A nanobody against RuvC

The target was the bacterial crossover junction endodeoxyribonuclease RuvC.

Target sequence: MVILGIDPGTRFAGFGILQKEKQKVFLLDYGCLSMSPAKSLPERVEIFYNFFSEKIIKYGVTELALETPFLGKSAGNFLKLGYMRGILYLLASKNKLTLHEFAPREIKLTVTGFGGASKEQVASVVLRLLPGLLSIQKDDVTDALAISLCGLWQSKFSRLTLDSK

Starting nanobody, numbered sequentially along its chain: QVQLAESGGGLVQAGGSLRLSCAASGRTFSIIGMGWFRQAPGKERDFVAGINWDIDVGYYADSVKGRFTITRDNYKNTLYLQMDSLKPEDTAVYYCKGRVEDLGTGRAPYVWGQGTLVTVSS

Folding the sequences together gives this model.
Amino acid sequence: MVILGIDPGTRFAGFGILQKEKQKVFLLDYGCLSMSPAKSLPERVEIFYNFFSEKIIKYGVTELALETPFLGKSAGNFLKLGYMRGILYLLASKNKLTLHEFAPREIKLTVTGFGGASKEQVASVVLRLLPGLLSIQKDDVTDALAISLCGLWQSKFSRLTLDSK
Amino acid sequence: QVQLAESGGGLVQAGGSLRLSCAASGRTFSIIGMGWFRQAPGKERDFVAGINWDIDVGYYADSVKGRFTITRDNYKNTLYLQMDSLKPEDTAVYYCKGRVEDLGTGRAPYVWGQGTLVTVSS
Repeated sequence: MVILGIDPGTRFAGFGILQKEKQKVFLLDYGCLSMSPAKSLPERVEIFYNFFSEKIIKYGVTELALETPFLGKSAGNFLKLGYMRGILYLLASKNKLTLHEFAPREIKLTVTGFGGASKEQVASVVLRLLPGLLSIQKDDVTDALAISLCGLWQSKFSRLTLDSK
Repeated sequence: QVQLAESGGGLVQAGGSLRLSCAASGRTFSIIGMGWFRQAPGKERDFVAGINWDIDVGYYADSVKGRFTITRDNYKNTLYLQMDSLKPEDTAVYYCKGRVEDLGTGRAPYVWGQGTLVTVSS
């Protein structure tokens, strides 16, 4: 099983790609896609689509993991995140990926054992679990890896879908 | 079940060219994406190039950029790899890999071909 976890954005997108074989987890790739503010939103959407299309093909991705959306600091930021999430839904459909969505509390609980964990606590656990990581400098990367780990290990938590049951 | 079959491997001198083919065959299916991988003796299998089937956009490993070109023929369900300016370090077994949907079952497993040997002599 190969899972791609993404923390999307219109300027930056964190990602992590993990493979599970029996009891072992392998870190295949991770990073942050940076998209120039000098490019238009349609151009950034195209860069985003092509970047993750390549990752899916290169690593043989079968699973996509995302954090559930919620209205944060501003409606404008929430709307922009919606654009990028729509592209990820298209990628999941076009590539026949199984989609997993998790609430922030679910991700924290799965990774650390504590639903109220701080970002630093989550990052610390991610670093211990994935020793191939360099020292973590970007929240987007550790957030995406936490989402990926949650997707690999999720058997106890409800998953959200676009369609109601 | 869908099968992938590679062809076009062989012996070529450095600086030469080869064209690999990978044909998908089977009952009613749809190709989602395909790519080429290679495995040199004693090495792990490495990504070479991939293609998004519906928008015909190719992706390349840095080691082959500018020398290799991936293409597909949607009517023949065939993937191609044009390999130019070949080097001895390109010597490997080249494998085709695809994500292919079986339209009868809706399953879309990853499928590997059998491989084709490319040898580049100095």

All structures and shifts in binding described here were predicted, and none was measured.

The first mutant combined G50S, D54H and K97M, which pushed predicted binding sharply downward. The binder's Asp54, in CDR2, had formed a salt bridge with the target's Lys94, whereas Gly50 in CDR2 and Lys97 in CDR3 had only grazed the target's Ile57 and Gly60, respectively. A mostly uncharged histidine would be a poor partner for lysine, but the mutant could not be placed reliably on the target, so the cause remained uncertain.

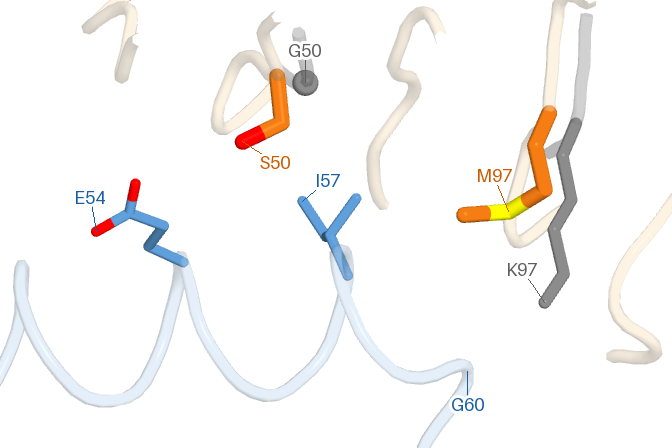
G50S and K97M near the target's Glu54, Ile57 and Gly60, with old side chains gray, new ones orange and target residues blue. Dashes in these pictures mark polar contacts in a single prediction; a bond that most other predictions lack is treated as absent in the text.

For I55L, Y59T and Y110T together, the modeled complex suggested much looser binding than for the starting design, which remained the running best. The binder's Ile55 had rested against the target's Tyr49. Its Tyr59, also in CDR2, had lain across the target's helical Asn50, Ser53, Glu54 and Ile57. Its Tyr110, in CDR3, had covered the target's loop from Gly60 to Thr62 and hydrogen-bonded to the Val61 backbone. No trustworthy arrangement emerged, plausibly because two broad rings had given way to short side chains.

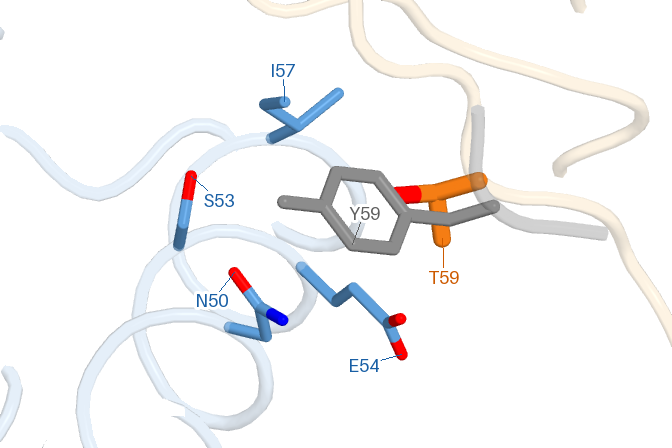
Y59T beside the target's Asn50, Ser53, Glu54 and Ile57.

After Y59K and E101D, the binder was expected to bind far more loosely, and its position on the target was again unresolved. A flexible lysine lacks the flat face that the binder's Tyr59 had offered the helix. The binder's Glu101, in CDR3, had both leaned on the target's Lys96 and formed a salt bridge with it, and aspartate keeps that charge with less reach. Either change could have been responsible.

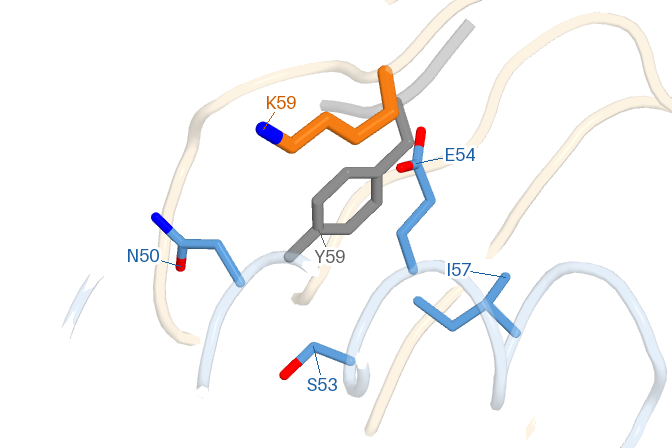
Y59K with the target's Asn50, Ser53, Glu54 and Ile57.

The I55T mutant was predicted to be better able to bind the target, and it became the running best. The smaller, more polar threonine only brushed the target's Tyr49, where isoleucine had sat against it. Meanwhile the binder's framework residue Phe37 gained contact with the target's Lys58. Trimming this CDR2 side chain may have let the framework settle closer. Evidently, close contact between position 55 and Tyr49 was dispensable.

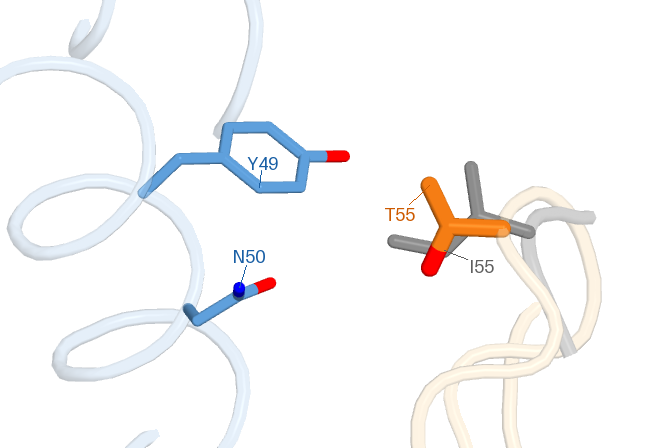
I55T near the target's Tyr49 and Asn50.

As for N52T with Y110W, the binder ended up with better computed binding, and both changes were carried forward. The binder's position 52, in CDR2, touched the target only lightly before and after. At position 110, tyrosine had covered the target's Gly60, Val61 and Thr62, with hydrogen bonds to the backbone of Ile56 and Val61. Tryptophan lay against Ile56, Ile57 and Gly60 and bonded to the backbone of Gly60 and Val61.

Elsewhere, the binder's framework Phe47 reached the target's Glu54, and its Tyr59 gained a hydrogen bond to the target's Asn50. A larger ring meeting hydrophobic isoleucines was an appealing explanation, although neither change was tested alone.

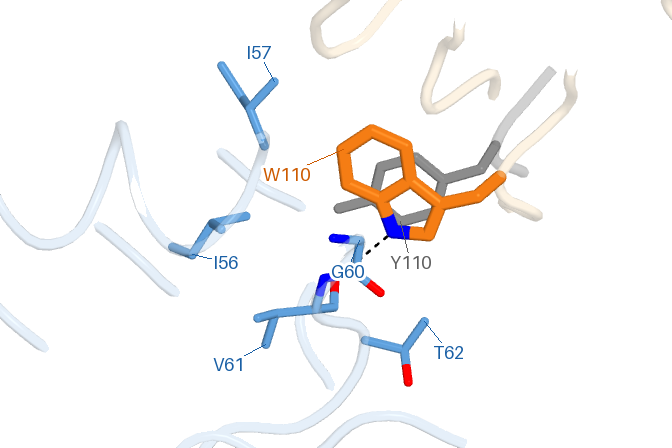
Y110W among the target's Ile56, Ile57, Gly60, Val61 and Thr62.

Pairing I32L with Y59T pushed predicted binding downward. In CDR1, leucine met the target's Asn95 and Lys96, as isoleucine had. Threonine at the binder's position 59, however, retained only the target's Glu54, giving up Asn50, Ser53, Ile57 and the hydrogen bond. The shortened side chain was the likelier cause, and a new hydrogen bond from the binder's Asp54 to the target's Tyr49 did not compensate.

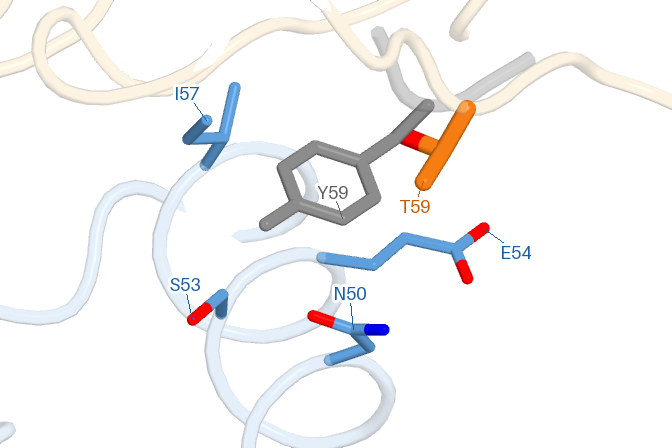
Y59T alongside the target's Asn50, Ser53, Glu54 and Ile57.

The modeled complex suggested that G104R left binding about the same as in the running best. Neither glycine nor arginine at this CDR3 position made lasting contact with the target, so the added charge apparently had no partner. The change was not kept at this point.

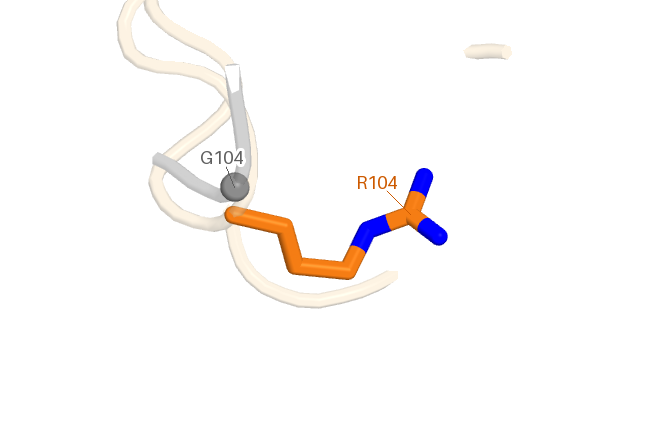
G104R, with no target residue close enough to be drawn.

After G33A, D56G and G104R, the binder was predicted to bind tighter, and this mutant became the running best. In CDR1, the binder's Gly33 had made no regular contact, but the methyl group of alanine reached the target's Ile57. Binder positions 56 and 104 stayed clear of the target, while the binder's Arg99, in CDR3, lost its hydrogen bond to the target's Val61 backbone. Since G104R alone had been neutral, the new hydrophobic contact was a reasonable explanation, though D56G might have helped through loop shape or charge.

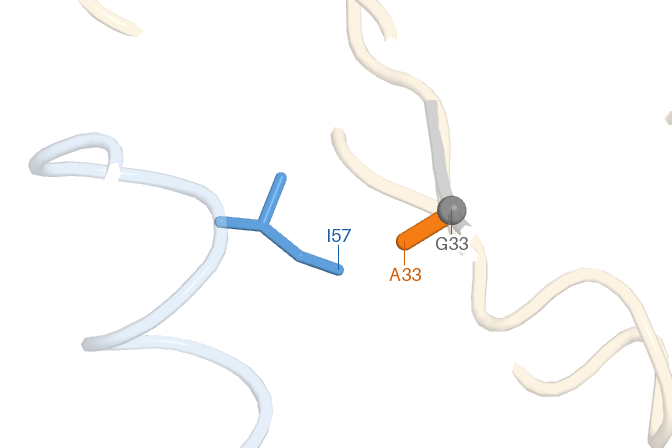
G33A next to the target's Ile57.

The mutant carrying D54G, R99A and W110R was predicted to be far less able to bind. Glycine abolished the salt bridge to the target's Lys94, and alanine removed the hydrogen bonds from the binder's Arg99 to the backbone of the target's Asn95 and Lys96. Arginine at position 110 touched the target's Gly60 and Thr62 and still bonded to the Val61 backbone, but it left Ile56 and Ile57. The binder's Tyr59 also parted from the target's Asn50, and its Phe47 from the target's Glu54. With so much disturbed, no single change could be blamed.

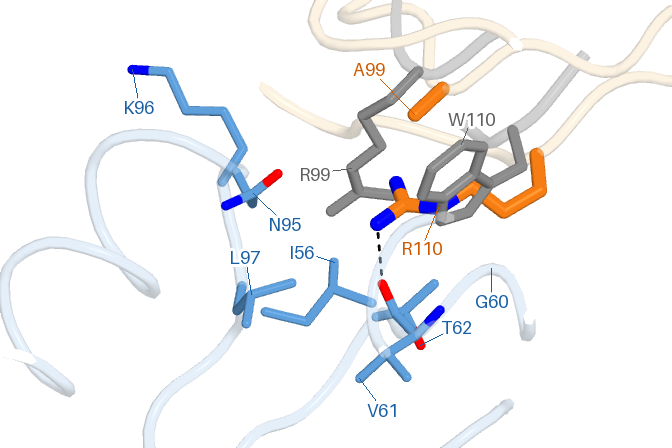
W110R and R99A with the target's Ile56, Gly60, Val61, Thr62, Asn95, Lys96 and Leu97.

As for I32T, D54Y and A108L, the binder ended up with much worse computed binding. Threonine at position 32 kept the target's Asn95 but lost Lys96, and uncharged tyrosine merely skimmed the target's Lys94, where aspartate had formed a salt bridge. In CDR3, Leu108 touched the target's Lys96, as alanine had. The binder's Glu101 no longer leaned on that lysine, and its Arg99 lost the bond to the target's Asn95. The changes seemed jointly to have weakened the hold on this lysine-rich stretch.

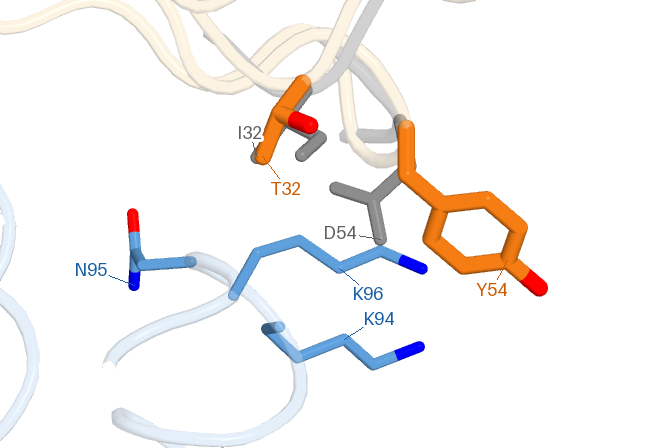
I32T and D54Y near the target's Lys94, Asn95 and Lys96.

Combining A33F with R104G drove predicted binding sharply downward. The binder's position 104 remained out of contact and had made little difference earlier, which pointed to position 33. Phenylalanine there touched the target's Ile56 and Asn95 as well as the Ile57 that alanine had reached. Yet the binder's Phe47 lost the target's Glu54, and its Arg99 exchanged a backbone bond to the target's Asn95 for one to Val61. The ring was probably too bulky for the space, making its own contacts at the expense of the overall fit.

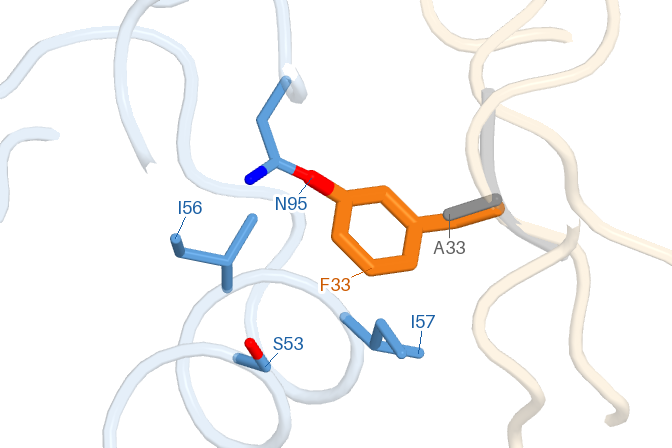
A33F among the target's Ser53, Ile56, Ile57 and Asn95.

With Y59N and W110S, modeling suggested far looser binding than for the running best and gave no dependable placement. The binder's Tyr59 had spanned the target's helix from Asn50 to Ile57, and its Trp110 had covered the helix end and adjoining loop. Asparagine and serine can form hydrogen bonds, but presumably neither could replace the surface of an aromatic ring.

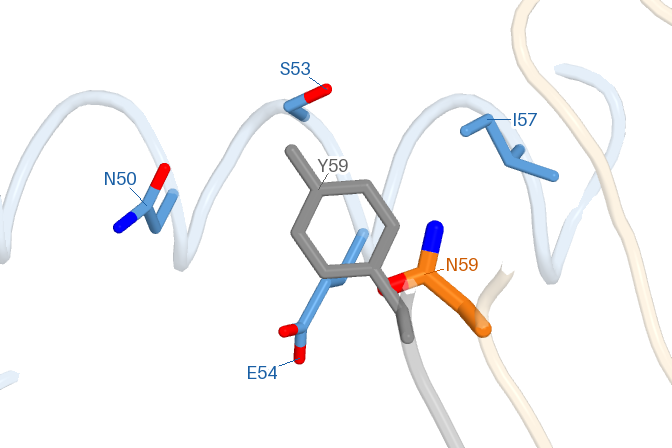
Y59N beside the target's Asn50, Ser53, Glu54 and Ile57.

After E101V and W110E, the binder was expected to bind much more loosely. Valine still touched the target's Lys96 but could not form the salt bridge. Glutamate at position 110 only grazed the target's Gly60, losing the isoleucine contacts and backbone hydrogen bonds of tryptophan, as might be expected of an acid facing a hydrophobic patch. The binder's Phe37 and Phe47 lost the target's Lys58 and Glu54, respectively, although its Arg99 regained the bond to the target's Val61. Both changes may have contributed.

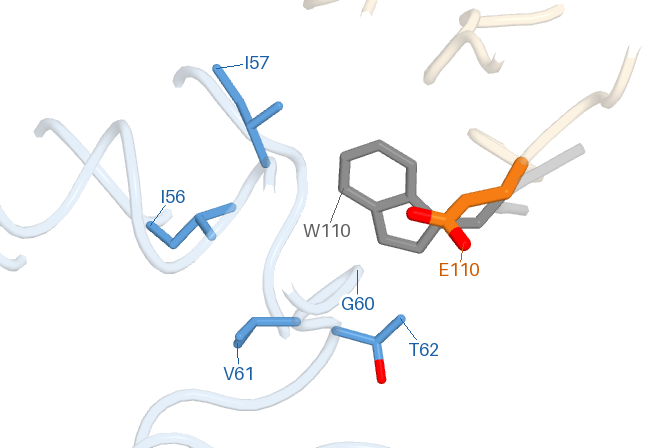
W110E with the target's Ile56, Ile57, Gly60, Val61 and Thr62.

The I51L and Y59L mutant was predicted to be less able to bind. In CDR2, the binder's position 51 only brushed the target's Ile57 with either side chain. Leucine at position 59 preserved contact with the target's Asn50, Ser53 and Glu54, but it fell short of Ile57 and had no hydroxyl for the hydrogen bond to Asn50. Hydrophobicity alone appeared insufficient to replace tyrosine.

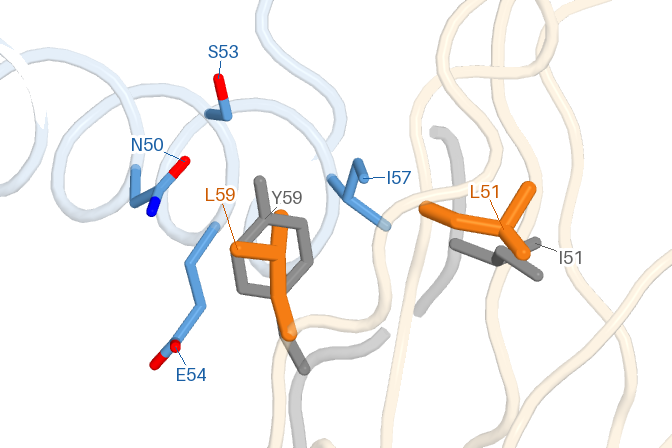
Y59L and I51L near the target's Asn50, Ser53, Glu54 and Ile57.

As for I51L with K97M, computed binding ended up about as before, and neither change was kept. The binder's Leu51 again just skimmed the target's Ile57. Methionine at position 97 settled against that isoleucine, whereas lysine had lightly touched the target from Ile57 to Gly60, but the closer contact brought no evident benefit. Unless the changes cancelled, this suggested that Y59L had caused the preceding loss, and that K97M had not been the main problem in the first mutant.

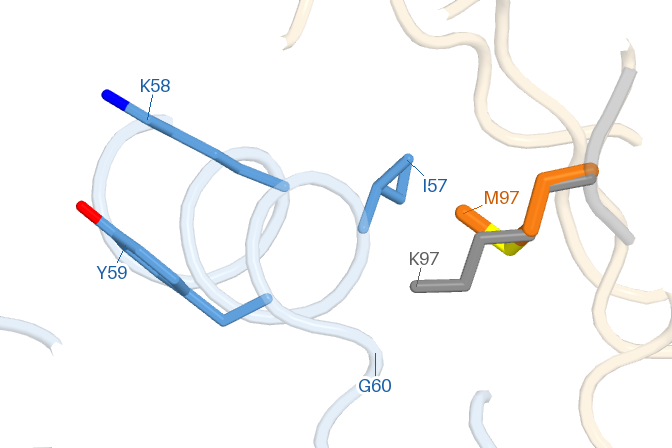
K97M beside the target's Ile57, Lys58, Tyr59 and Gly60.

The best design overall carried G33A, N52T, I55T, D56G, G104R and Y110W. It was predicted to bind far better than the starting nanobody, through a confidently modeled interface.

Final sequence: QVQLAESGGGLVQAGGSLRLSCAASGRTFSIIAMGWFRQAPGKERDFVAGITWDTGVGYYADSVKGRFTITRDNYKNTLYLQMDSLKPEDTAVYYCKGRVEDLRTGRAPWVWGQGTLVTVSS

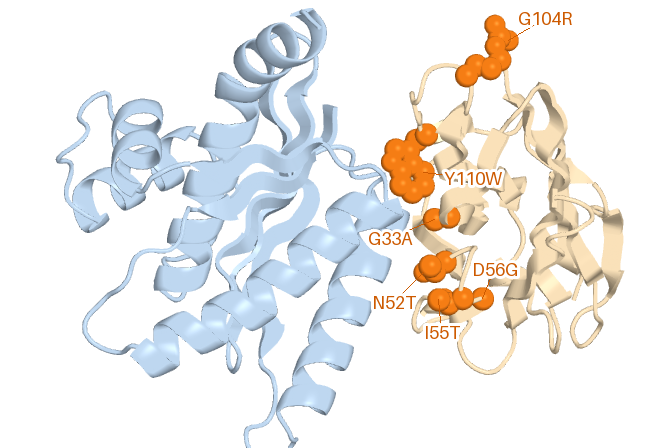
The final complex, with the target pale blue, the binder pale orange and side chains that differ from the start shown as orange spheres.

On this target, the predictions favor aromatic cover for the helix running through Ile57. That means tyrosine at binder position 59, spanning the target's Asn50 to Ile57 and hydrogen-bonding to Asn50, and tryptophan at 110, covering the target's Ile56 and Ile57 while bonding to the Gly60 and Val61 backbone. A small alanine at binder position 33 suits the space beside Ile57, and the framework's Phe37 and Phe47 add contact with the target's Lys58.

Around the target's Lys94 to Lys96, the predictions favor the binder's Asp54 and Glu101 as salt-bridge partners, Arg99 as a donor to the backbone, and Ile32 and Ala108 as nonpolar neighbors. At the edge, threonine is preferred to isoleucine at binder position 55. The changes to avoid are bulk at 33, nonaromatic side chains at 59 or 110, and loss of the charges at 54, 99 or 101, bearing in mind that each was tried only in company with other changes.